# Designing a minibinder for a CBS domain-containing protein

The binder covers a surface of this CBS domain-containing protein where helices expose a hydrophobic patch, bordered by charged side chains, loops and strands.

Target sequence: MSVKAILNEKGSNVITVTAQVTVQQAASLLHENHIGAVVVVDPEEHIVGIMTERDIVASIARYGAACLDKPVSSVMWQNVYCCREEMSVDSLMEMMSKFRARHLPVEREGRLAGIISIGDVVKYHIRAIENEAEQIKAYIAG

Starting binder, 68 residues: RRRRLTPEERREVNEEFLRNFADYLREPGRGIGSVDPEMRRKTPEERQREFELFKQYLRDVEEAEAAQ

Folding the sequences together gives this model.
């Protein structure tokens, strides 16, 4: 099964910001939308960075509250590891473990196609396990 | 060029994935990734059950591969 299948079930609605948005504005978006990460994109929707709640906390711890007034481009994680739609879920899990990533942006032809979290991966597997158990239960009951 | 993981390497991947998942579950009021109302509605008990199910799934895969 591929990353594309998870993305199709999850949807591709991703909260993004441009690089000029301040850290405080990005934090407000994370809070308002109840999400843990924003993807930073350029005007052509190429991924230029990612910033998570954990990155904001780390920036405050390291640089103090003054970082909140800076643009996200000055504090964001710029060396973004992206996965591709055609990757297998097993390869995605290996990547998440290798980089200790709880989110990975998905690329389609160099542009942002979505974002997948560790929770999405696990939900996919749990759903498959539960569907199989329900089929066995229905078979026995029938 | 990507190669098949050894059983030892797979166990290491699975252990790290489980640690990351445990961290993910500790902050249930904060969405991770896109908005997911389903995750926010889950009780601590439901989240623990999902963790245990997924952990057992990984152990079953490890055991199946070791038997080859």
């Amino acid at each position: 099964m591929s990353v594309k299948a998870i993305l199709n079930e999850k949807g591709s609605n991703v909260i993004t910001v441009t690089a000029q948005v301040t850290v405080q504005q990005a934090a407000s978006l994370l809070h308002e939308n109840h999400i843990g990460a924003v993807v930073v994109v350029d005007p052509e929707e190429h991924i230029v960075g990612i910033m998570t709640e954990r990155d904001i906390v780390a920036s405050i711890a390291r640089y103090g509250a003054a970082c909140l007034d800076k643009p996200v481009s000055s504090v964001m994680w710029q060396n973004v590891y992206c996965c591709r739609e055609e990757m297998s879920v097993d390869s995605l899990m290996e990547m998440m473990s290798k980089f200790r990533a709880r989110h990975l942006p998905v690329e389609r032809e160099g542009r942002l196609a979505g974002i997948i979290s560790i929770g999405d991966v696990v939900k996919y597997h749990i759903r498959a396990i539960e569907n199989e158990a329900e089929q066995i239960k229905a078979y026995i009951a029938g | 060029r990507r190669r098949r993981l050894t059983p030892e390497e797979r166990r290491e991947v699975n252990e790290e994935f489980l640690r990351n998942f445990a961290d993910y579950l500790r902050e249930p009021g904060r969405g991770i990734g896109s908005v997911d109302p389903e995750m926010r509605r889950k009780t601590p008990e439901e989240r623990q059950r999902e963790f245990e199910l997924f952990k057992q799934y990984l152990r079953d895969v490890e055991e199946a591969e070791a038997a080859q």

Structures and binding outcomes here are model predictions, so experiments might show something different. Each candidate makes two edits to the incumbent, the best design so far, and edits carry forward only when a candidate replaces it. Edited residues belong to the binder, and their contact partners to the target.

## The helical face and the long loop

What follows from p.Ile32Val and p.Phe54Gln, where Ile32 grazes target Arg102 and His103, and Phe54 rests on Val122 and His125?

Result: The candidate is a far poorer predicted binder, with no reliable placement. Polar glutamine may suit the hydrophobic patch badly, though either edit could be responsible.

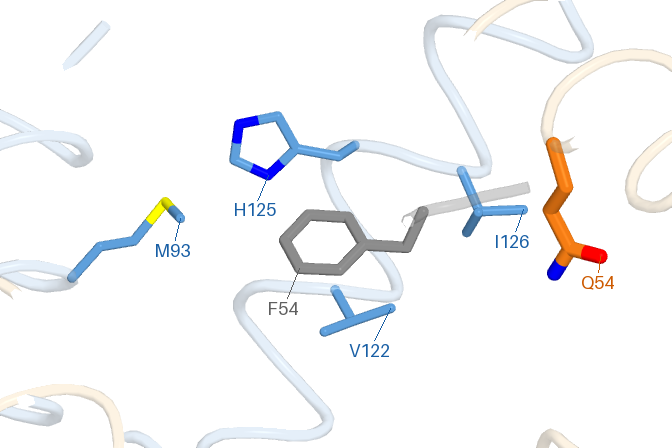
The edit p.Phe54Gln, old side chain gray and new orange, with target Met93, Val122, His125 and Ile126 in blue. Only one of the repeated predictions is pictured each time, with dashes for its possible hydrogen bonds; the description keeps to bonds found in a majority of the models.

Binder Val13 touches target Glu94 and hydrogen-bonds through its backbone to Ser97, while Arg49 pairs with Glu130. What do p.Val13His and p.Arg49Lys do?

Result: The modelled interaction gets much weaker, and the pose is uncertain. Lysine keeps the charge, so crowding by histidine is one plausible cause.

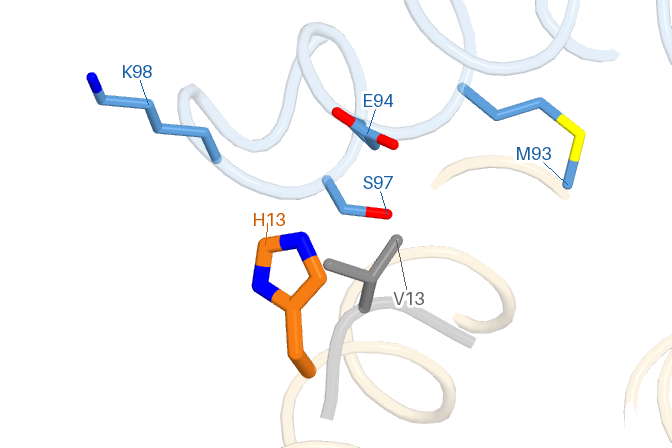
The edit p.Val13His with target Glu94 and Ser97.

How do p.Phe17Arg and p.Gly33Val fare, given that Phe17 nestles among target Met93, Met96, Ile118, Val121 and Val122, and Gly33 brushes Gly36?

Result: The predicted effect is strongly negative, leaving no dependable pose. Burying a charge in that patch is probably costly, and valine may strain the loop.

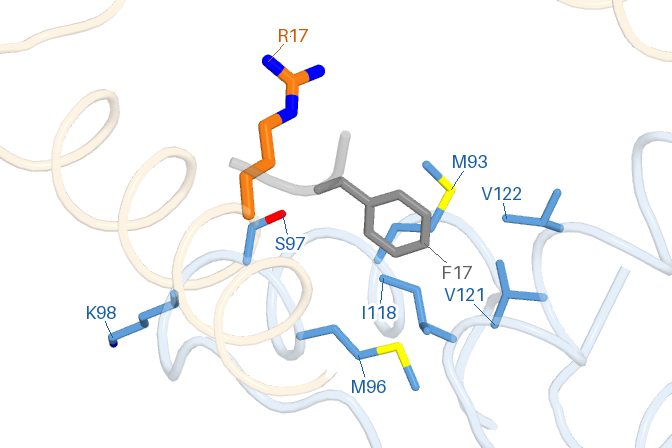
The edit p.Phe17Arg with target Met93, Met96 and Ile118.

Binder Arg10 only skims target Glu94, as Gly31 does Gly36. What happens with p.Arg10Lys and p.Gly31Arg?

Result: This is a poorer predicted binder. Lys10 forms a salt bridge with target Asp90, while Arg31 finds no steady partner. The pose shifts and binder Glu16 loses its bridge to target Arg100, perhaps offsetting the gain.

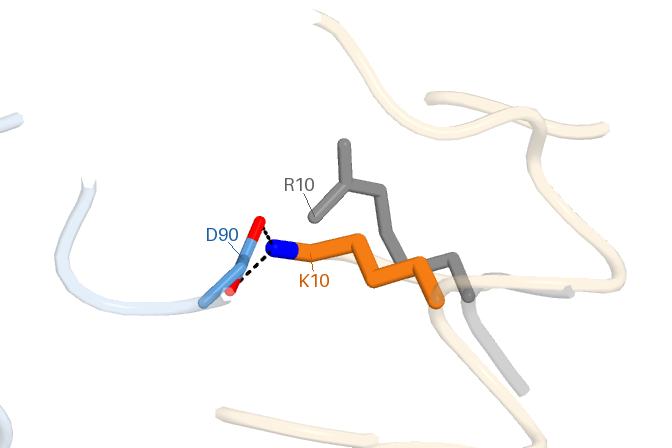
The edit p.Arg10Lys with target Asp90.

What about p.Val13Gln, where valine meets target Glu94 and Ser97, together with p.Ile32Tyr, where isoleucine grazes Arg102 and His103?

Result: The modelled interaction gets weaker. Gln13 keeps valine's contacts and Tyr32 reaches target Ile50, but binder Leu53 leaves target Ile126 as the pose moves, possibly to accommodate the larger side chains.

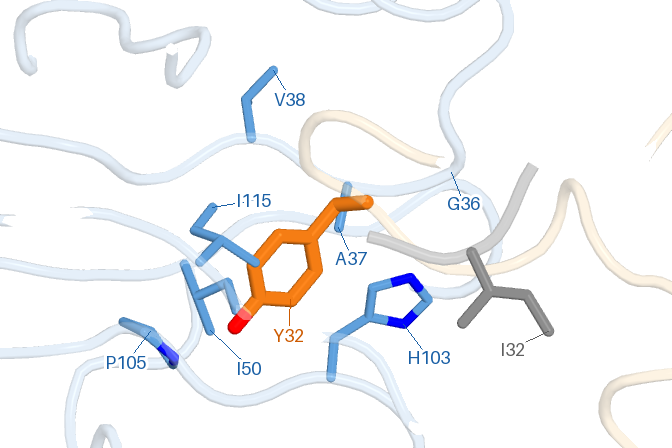
The edit p.Ile32Tyr with target Ile50, His103 and Ile115.

Binder Tyr24 covers target Ile118 and Gly119, and Arg49 bridges to Glu130. What comes of p.Tyr24Gly and p.Arg49Glu?

Result: A much poorer predicted binder emerges, without a trustworthy pose. Glycine removes the ring and may loosen the first helix, while glutamate could repel target Glu130.

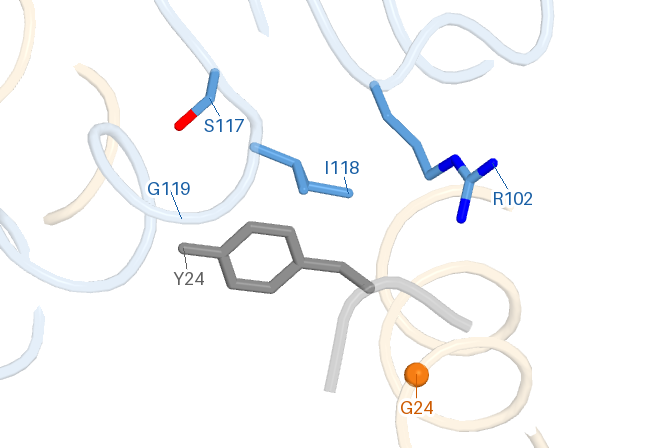
The edit p.Tyr24Gly with target Ile118 and Gly119.

## The polar rim

What is the effect of p.Ile32Leu and p.Asp36Asn, where Ile32 brushes target Arg102 and His103, and Asp36 pairs with Lys123 close to like-charged Asp120?

Result: The predicted effect is strongly negative, and placement is unreliable. Losing the salt bridge may cost more than relieving the repulsion saves.

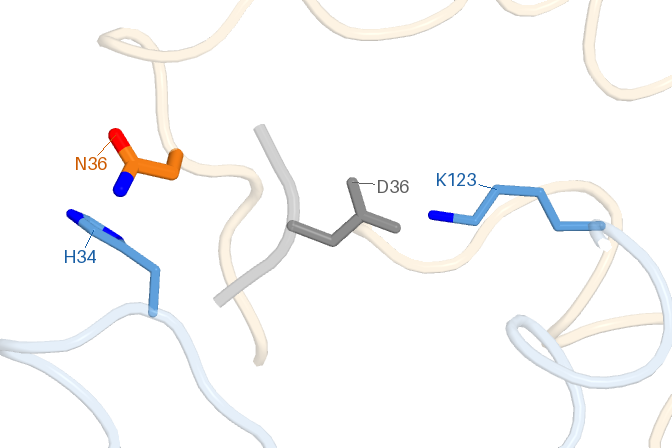
The edit p.Asp36Asn with target His34 and Lys123.

Binder Arg2 scarcely reaches target Ser91 and Glu94, and Arg40 hydrogen-bonds to the backbone of His34. How do p.Arg2Lys and p.Arg40Lys compare?

Result: Predicted binding is essentially unchanged, and the incumbent stays. Lys2 has no steady partner and Lys40 only grazes target His34. New contacts elsewhere, with target Ala37 and His103, may compensate.

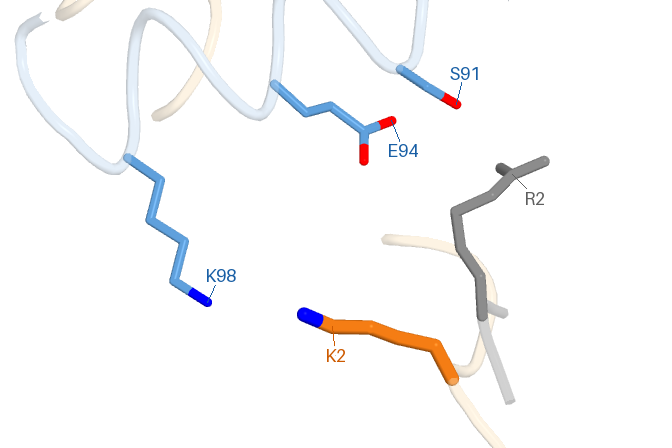
The edit p.Arg2Lys with target Ser91 and Glu94.

## The hydrophobic patch and its flanks

What do p.Phe21Gln and p.Val35Leu bring, with Phe21 lying against target Ile118 and Val122, and Val35 against Ile35?

Result: The modelled interaction gets far weaker, with no convincing pose. Glutamine probably covers the nonpolar surface poorly, although leucine's extra bulk could also matter.

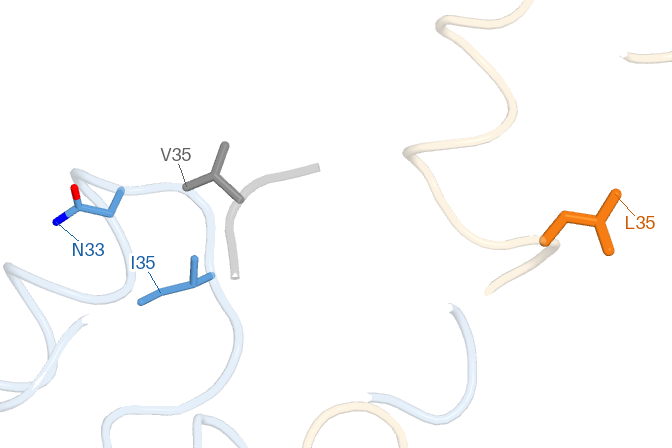
The edit p.Val35Leu with target Asn33 and Ile35.

Binder Phe17 fills the hydrophobic patch, its backbone bonded to target Ser97, while Gly33 skims Gly36. What follows from p.Phe17Pro and p.Gly33Ala?

Result: The candidate is a far poorer predicted binder and cannot be placed reliably. Proline removes the aromatic ring and, lacking an amide hydrogen, likely disrupts the helix.

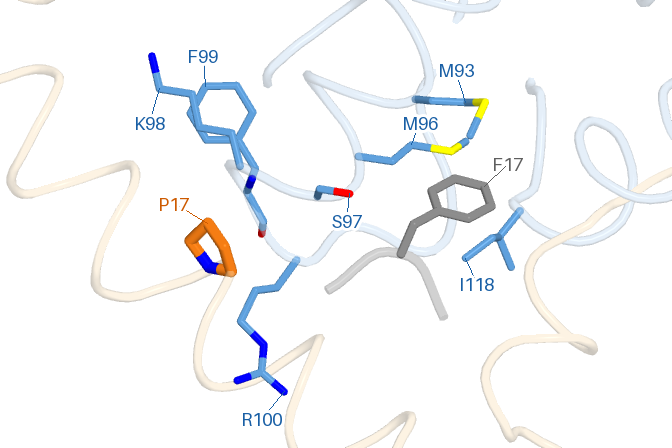
The edit p.Phe17Pro with target Met96, Ser97 and Ile118.

What happens with p.Arg30Lys and p.Glu50Met, where Arg30 bridges to target Glu53 and Glu50 leans on Ile126?

Result: The predicted effect is strongly positive, making this the incumbent. Lys30 keeps the bridge and lies against target Gly36 and Glu53, while Met50 spans Val122, Lys123 and Ile126. Binder Tyr24 gains target His103, and Ile32 gains Ala37 and Ile115. Methionine plausibly suits its largely nonpolar surroundings better than glutamate, but neither edit is tested alone.

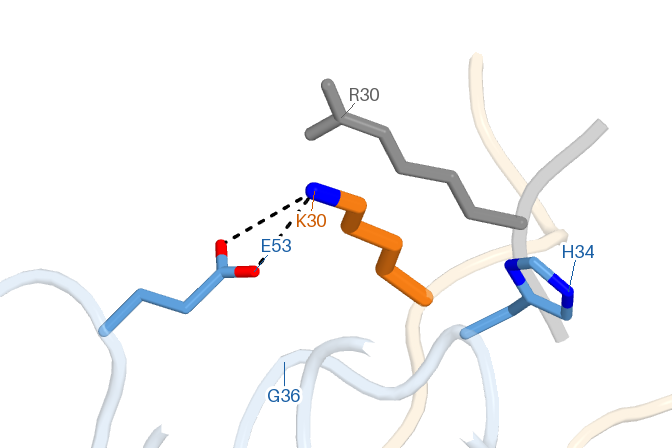
The edit p.Arg30Lys with target Gly36 and Glu53.

Binder Lys30 now meets target Gly36 and Glu53, and Leu53 touches Ile126. How do p.Lys30Arg and p.Leu53Ala fare?

Result: The modelled interaction gets weaker. Arg30 merely brushes target His34, and Ala53 has no lasting contact. Either loss could matter, so the reversal does not isolate lysine's value.

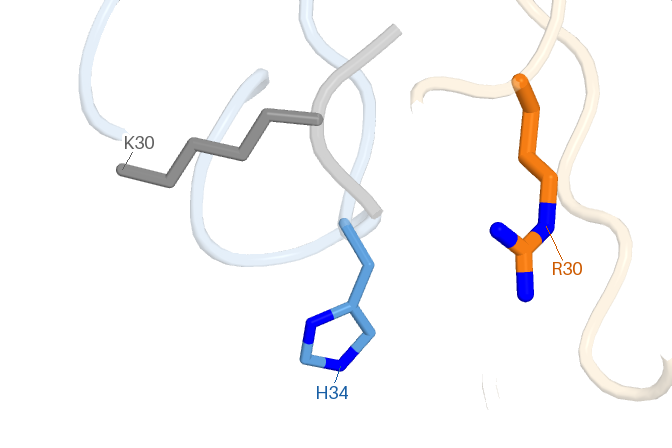
The edit p.Lys30Arg with target His34.

What comes of p.Leu5Tyr and p.Glu38Phe, where Leu5 rests on target Glu94 and Glu38 pairs with Lys123?

Result: The predicted effect is negative. Each ring touches its predecessor's partner, but the salt bridge disappears and binder Met50 loses target Val122 and Lys123. Packing gained elsewhere apparently cannot make up for this.

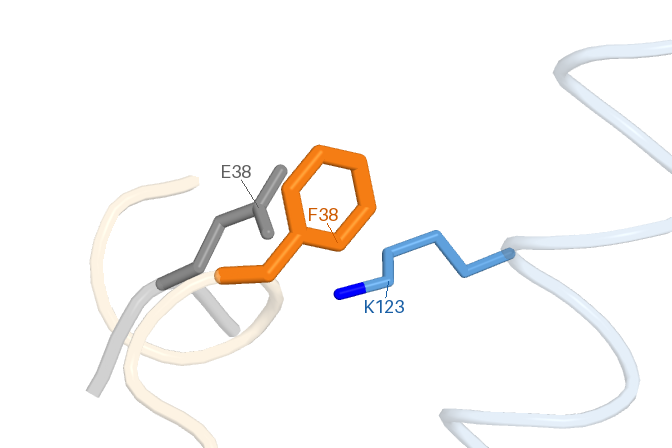
The edit p.Glu38Phe with target Lys123.

Binder Asp23 just reaches target Arg102, and binder Glu27 has no steady partner. What do p.Asp23Tyr and p.Glu27Asp do?

Result: This candidate is a better predicted binder and becomes the incumbent. Binder Tyr23 and Asn20 now lie against target Arg102, while Asp27 stays free and Lys30 loses its packing with Glu53. An aromatic ring beside arginine's flat charged group is a plausible benefit, though the edits are not separated.

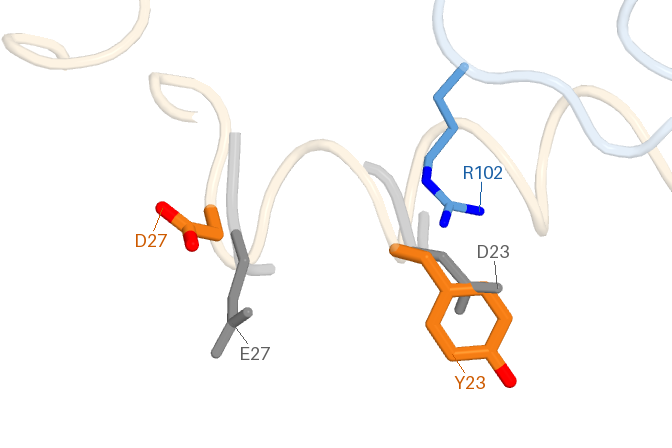
The edits p.Asp23Tyr and p.Glu27Asp with target Arg102.

## The charged edge

Binder Asp36 and Glu38 both bridge to target Lys123. What is the effect of p.Asp36Asn and p.Glu38Lys?

Result: The modelled interaction gets much weaker. Asn36 only grazes target Ser117 and Asp120, and Lys38 sits near Lys123 and Arg127. Exchanging attraction for repulsion is the likely cause.

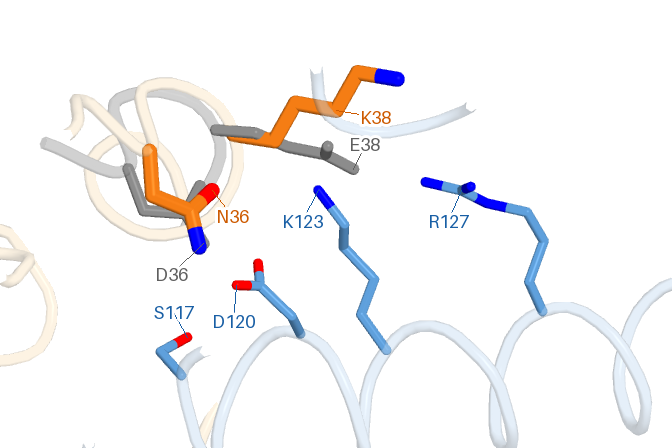
The edits p.Asp36Asn and p.Glu38Lys with target Asp120, Lys123 and Arg127.

## The strands and neighboring helices

How do p.Phe21Met and p.Gly33Val fare, with Phe21 on target Ile118 and Val122, and Gly33 now making backbone hydrogen bonds with Ile15 and Ala37?

Result: They give a far poorer predicted binder. Met21 keeps the same partners. Val33 touches target Ile115 but loses the backbone bonds, and binder Lys30 leaves target Ile35 and Gly36. The loop may need glycine's small size and flexibility.

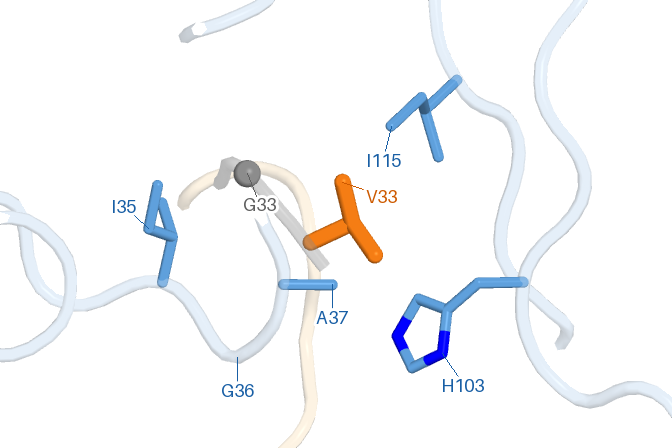
The edit p.Gly33Val with target Ala37 and Ile115.

Binder Val13 still meets target Glu94 and Ser97, and Phe54 covers Val122 and His125. What about p.Val13Gln and p.Phe54Leu?

Result: The predicted effect is negative. Gln13 retains its contacts, but Leu54 reaches only target Val122, and binder Leu5 and Met50 lose packing. Leucine may be too small, although glutamine could contribute.

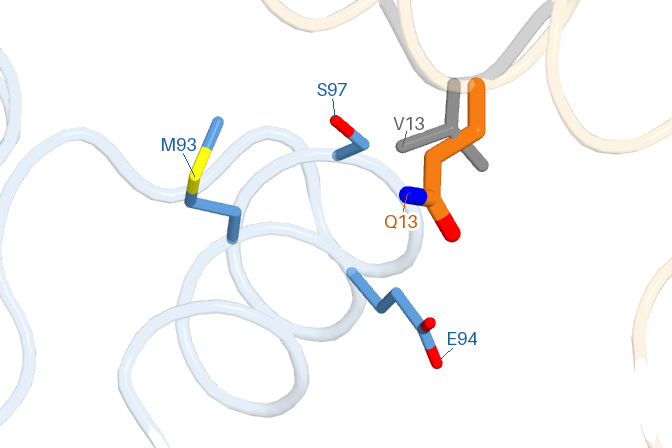
The edit p.Val13Gln with target Glu94 and Ser97.

What follows from p.Phe17Pro and p.Ile32Glu, with Phe17 in the hydrophobic patch and Ile32 against target Ala37, His103 and Ile115?

Result: The modelled interaction gets far weaker, and no dependable pose remains. A distorted helix and a charge on a largely nonpolar surface are both plausible causes.

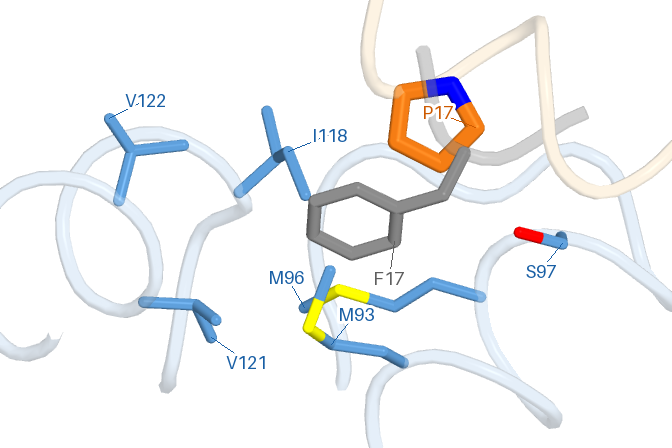
The edit p.Phe17Pro with target Met93, Met96 and Val121.

Binder Leu5 touches target Glu94, and Ile32 sits on Ala37, His103 and Ile115. What happens with p.Leu5Pro and p.Ile32Arg?

Result: The candidate is a poorer predicted binder. Pro5 hardly reaches target Glu94 and Arg32 keeps only His103, suggesting that lost packing is responsible.

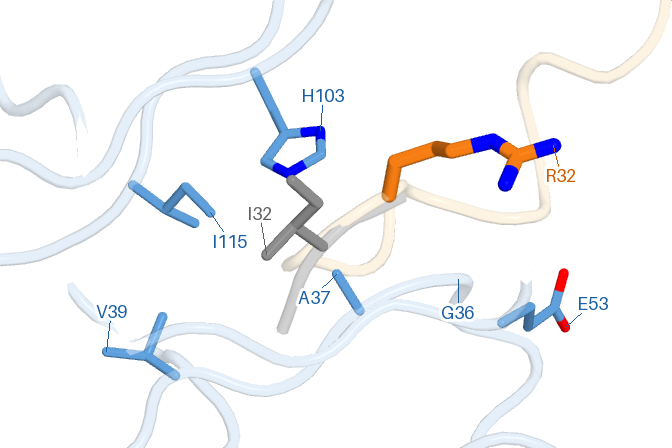
The edit p.Ile32Arg with target Ala37, His103 and Ile115.

## The whole interface

The best design carries p.Asp23Tyr, p.Glu27Asp, p.Arg30Lys and p.Glu50Met. It is a far better predicted binder than the start, with a confidently modelled interface.

Final sequence: RRRRLTPEERREVNEEFLRNFAYYLRDPGKGIGSVDPEMRRKTPEERQRMFELFKQYLRDVEEAEAAQ

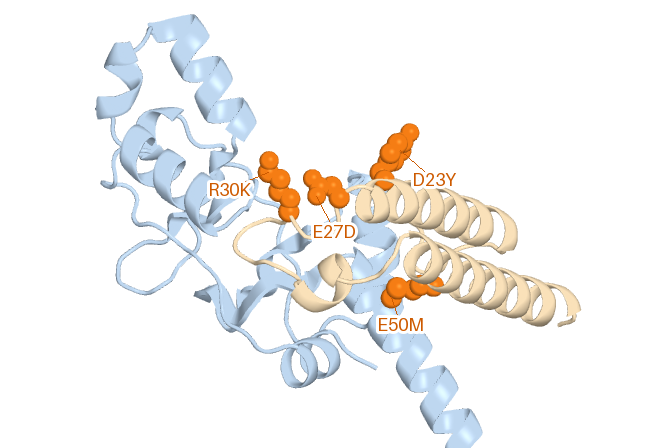
The final complex, target pale blue and binder pale orange, with side chains that differ from the start as orange spheres.

Because edits come in pairs, preferences at single positions are inferences. The predictions favor large hydrophobic or aromatic side chains over the target's helices: binder Phe17, Phe21 and Tyr24 around target Ile118, and Met50 and Phe54 around target Val122. Along the strands, they favor nonpolar binder Ile32 and a Gly33 that allows backbone pairing. At the rim, they favor acidic binder Asp36 and Glu38 beside target Lys123, Lys30 beside target Glu53, and Tyr23 against target Arg102.

They disfavor polar or charged replacements on the hydrophobic patch, proline or glycine at the first helix's aromatic positions, added bulk at binder positions 13 and 31 to 33, and loss of the acids facing target Lys123.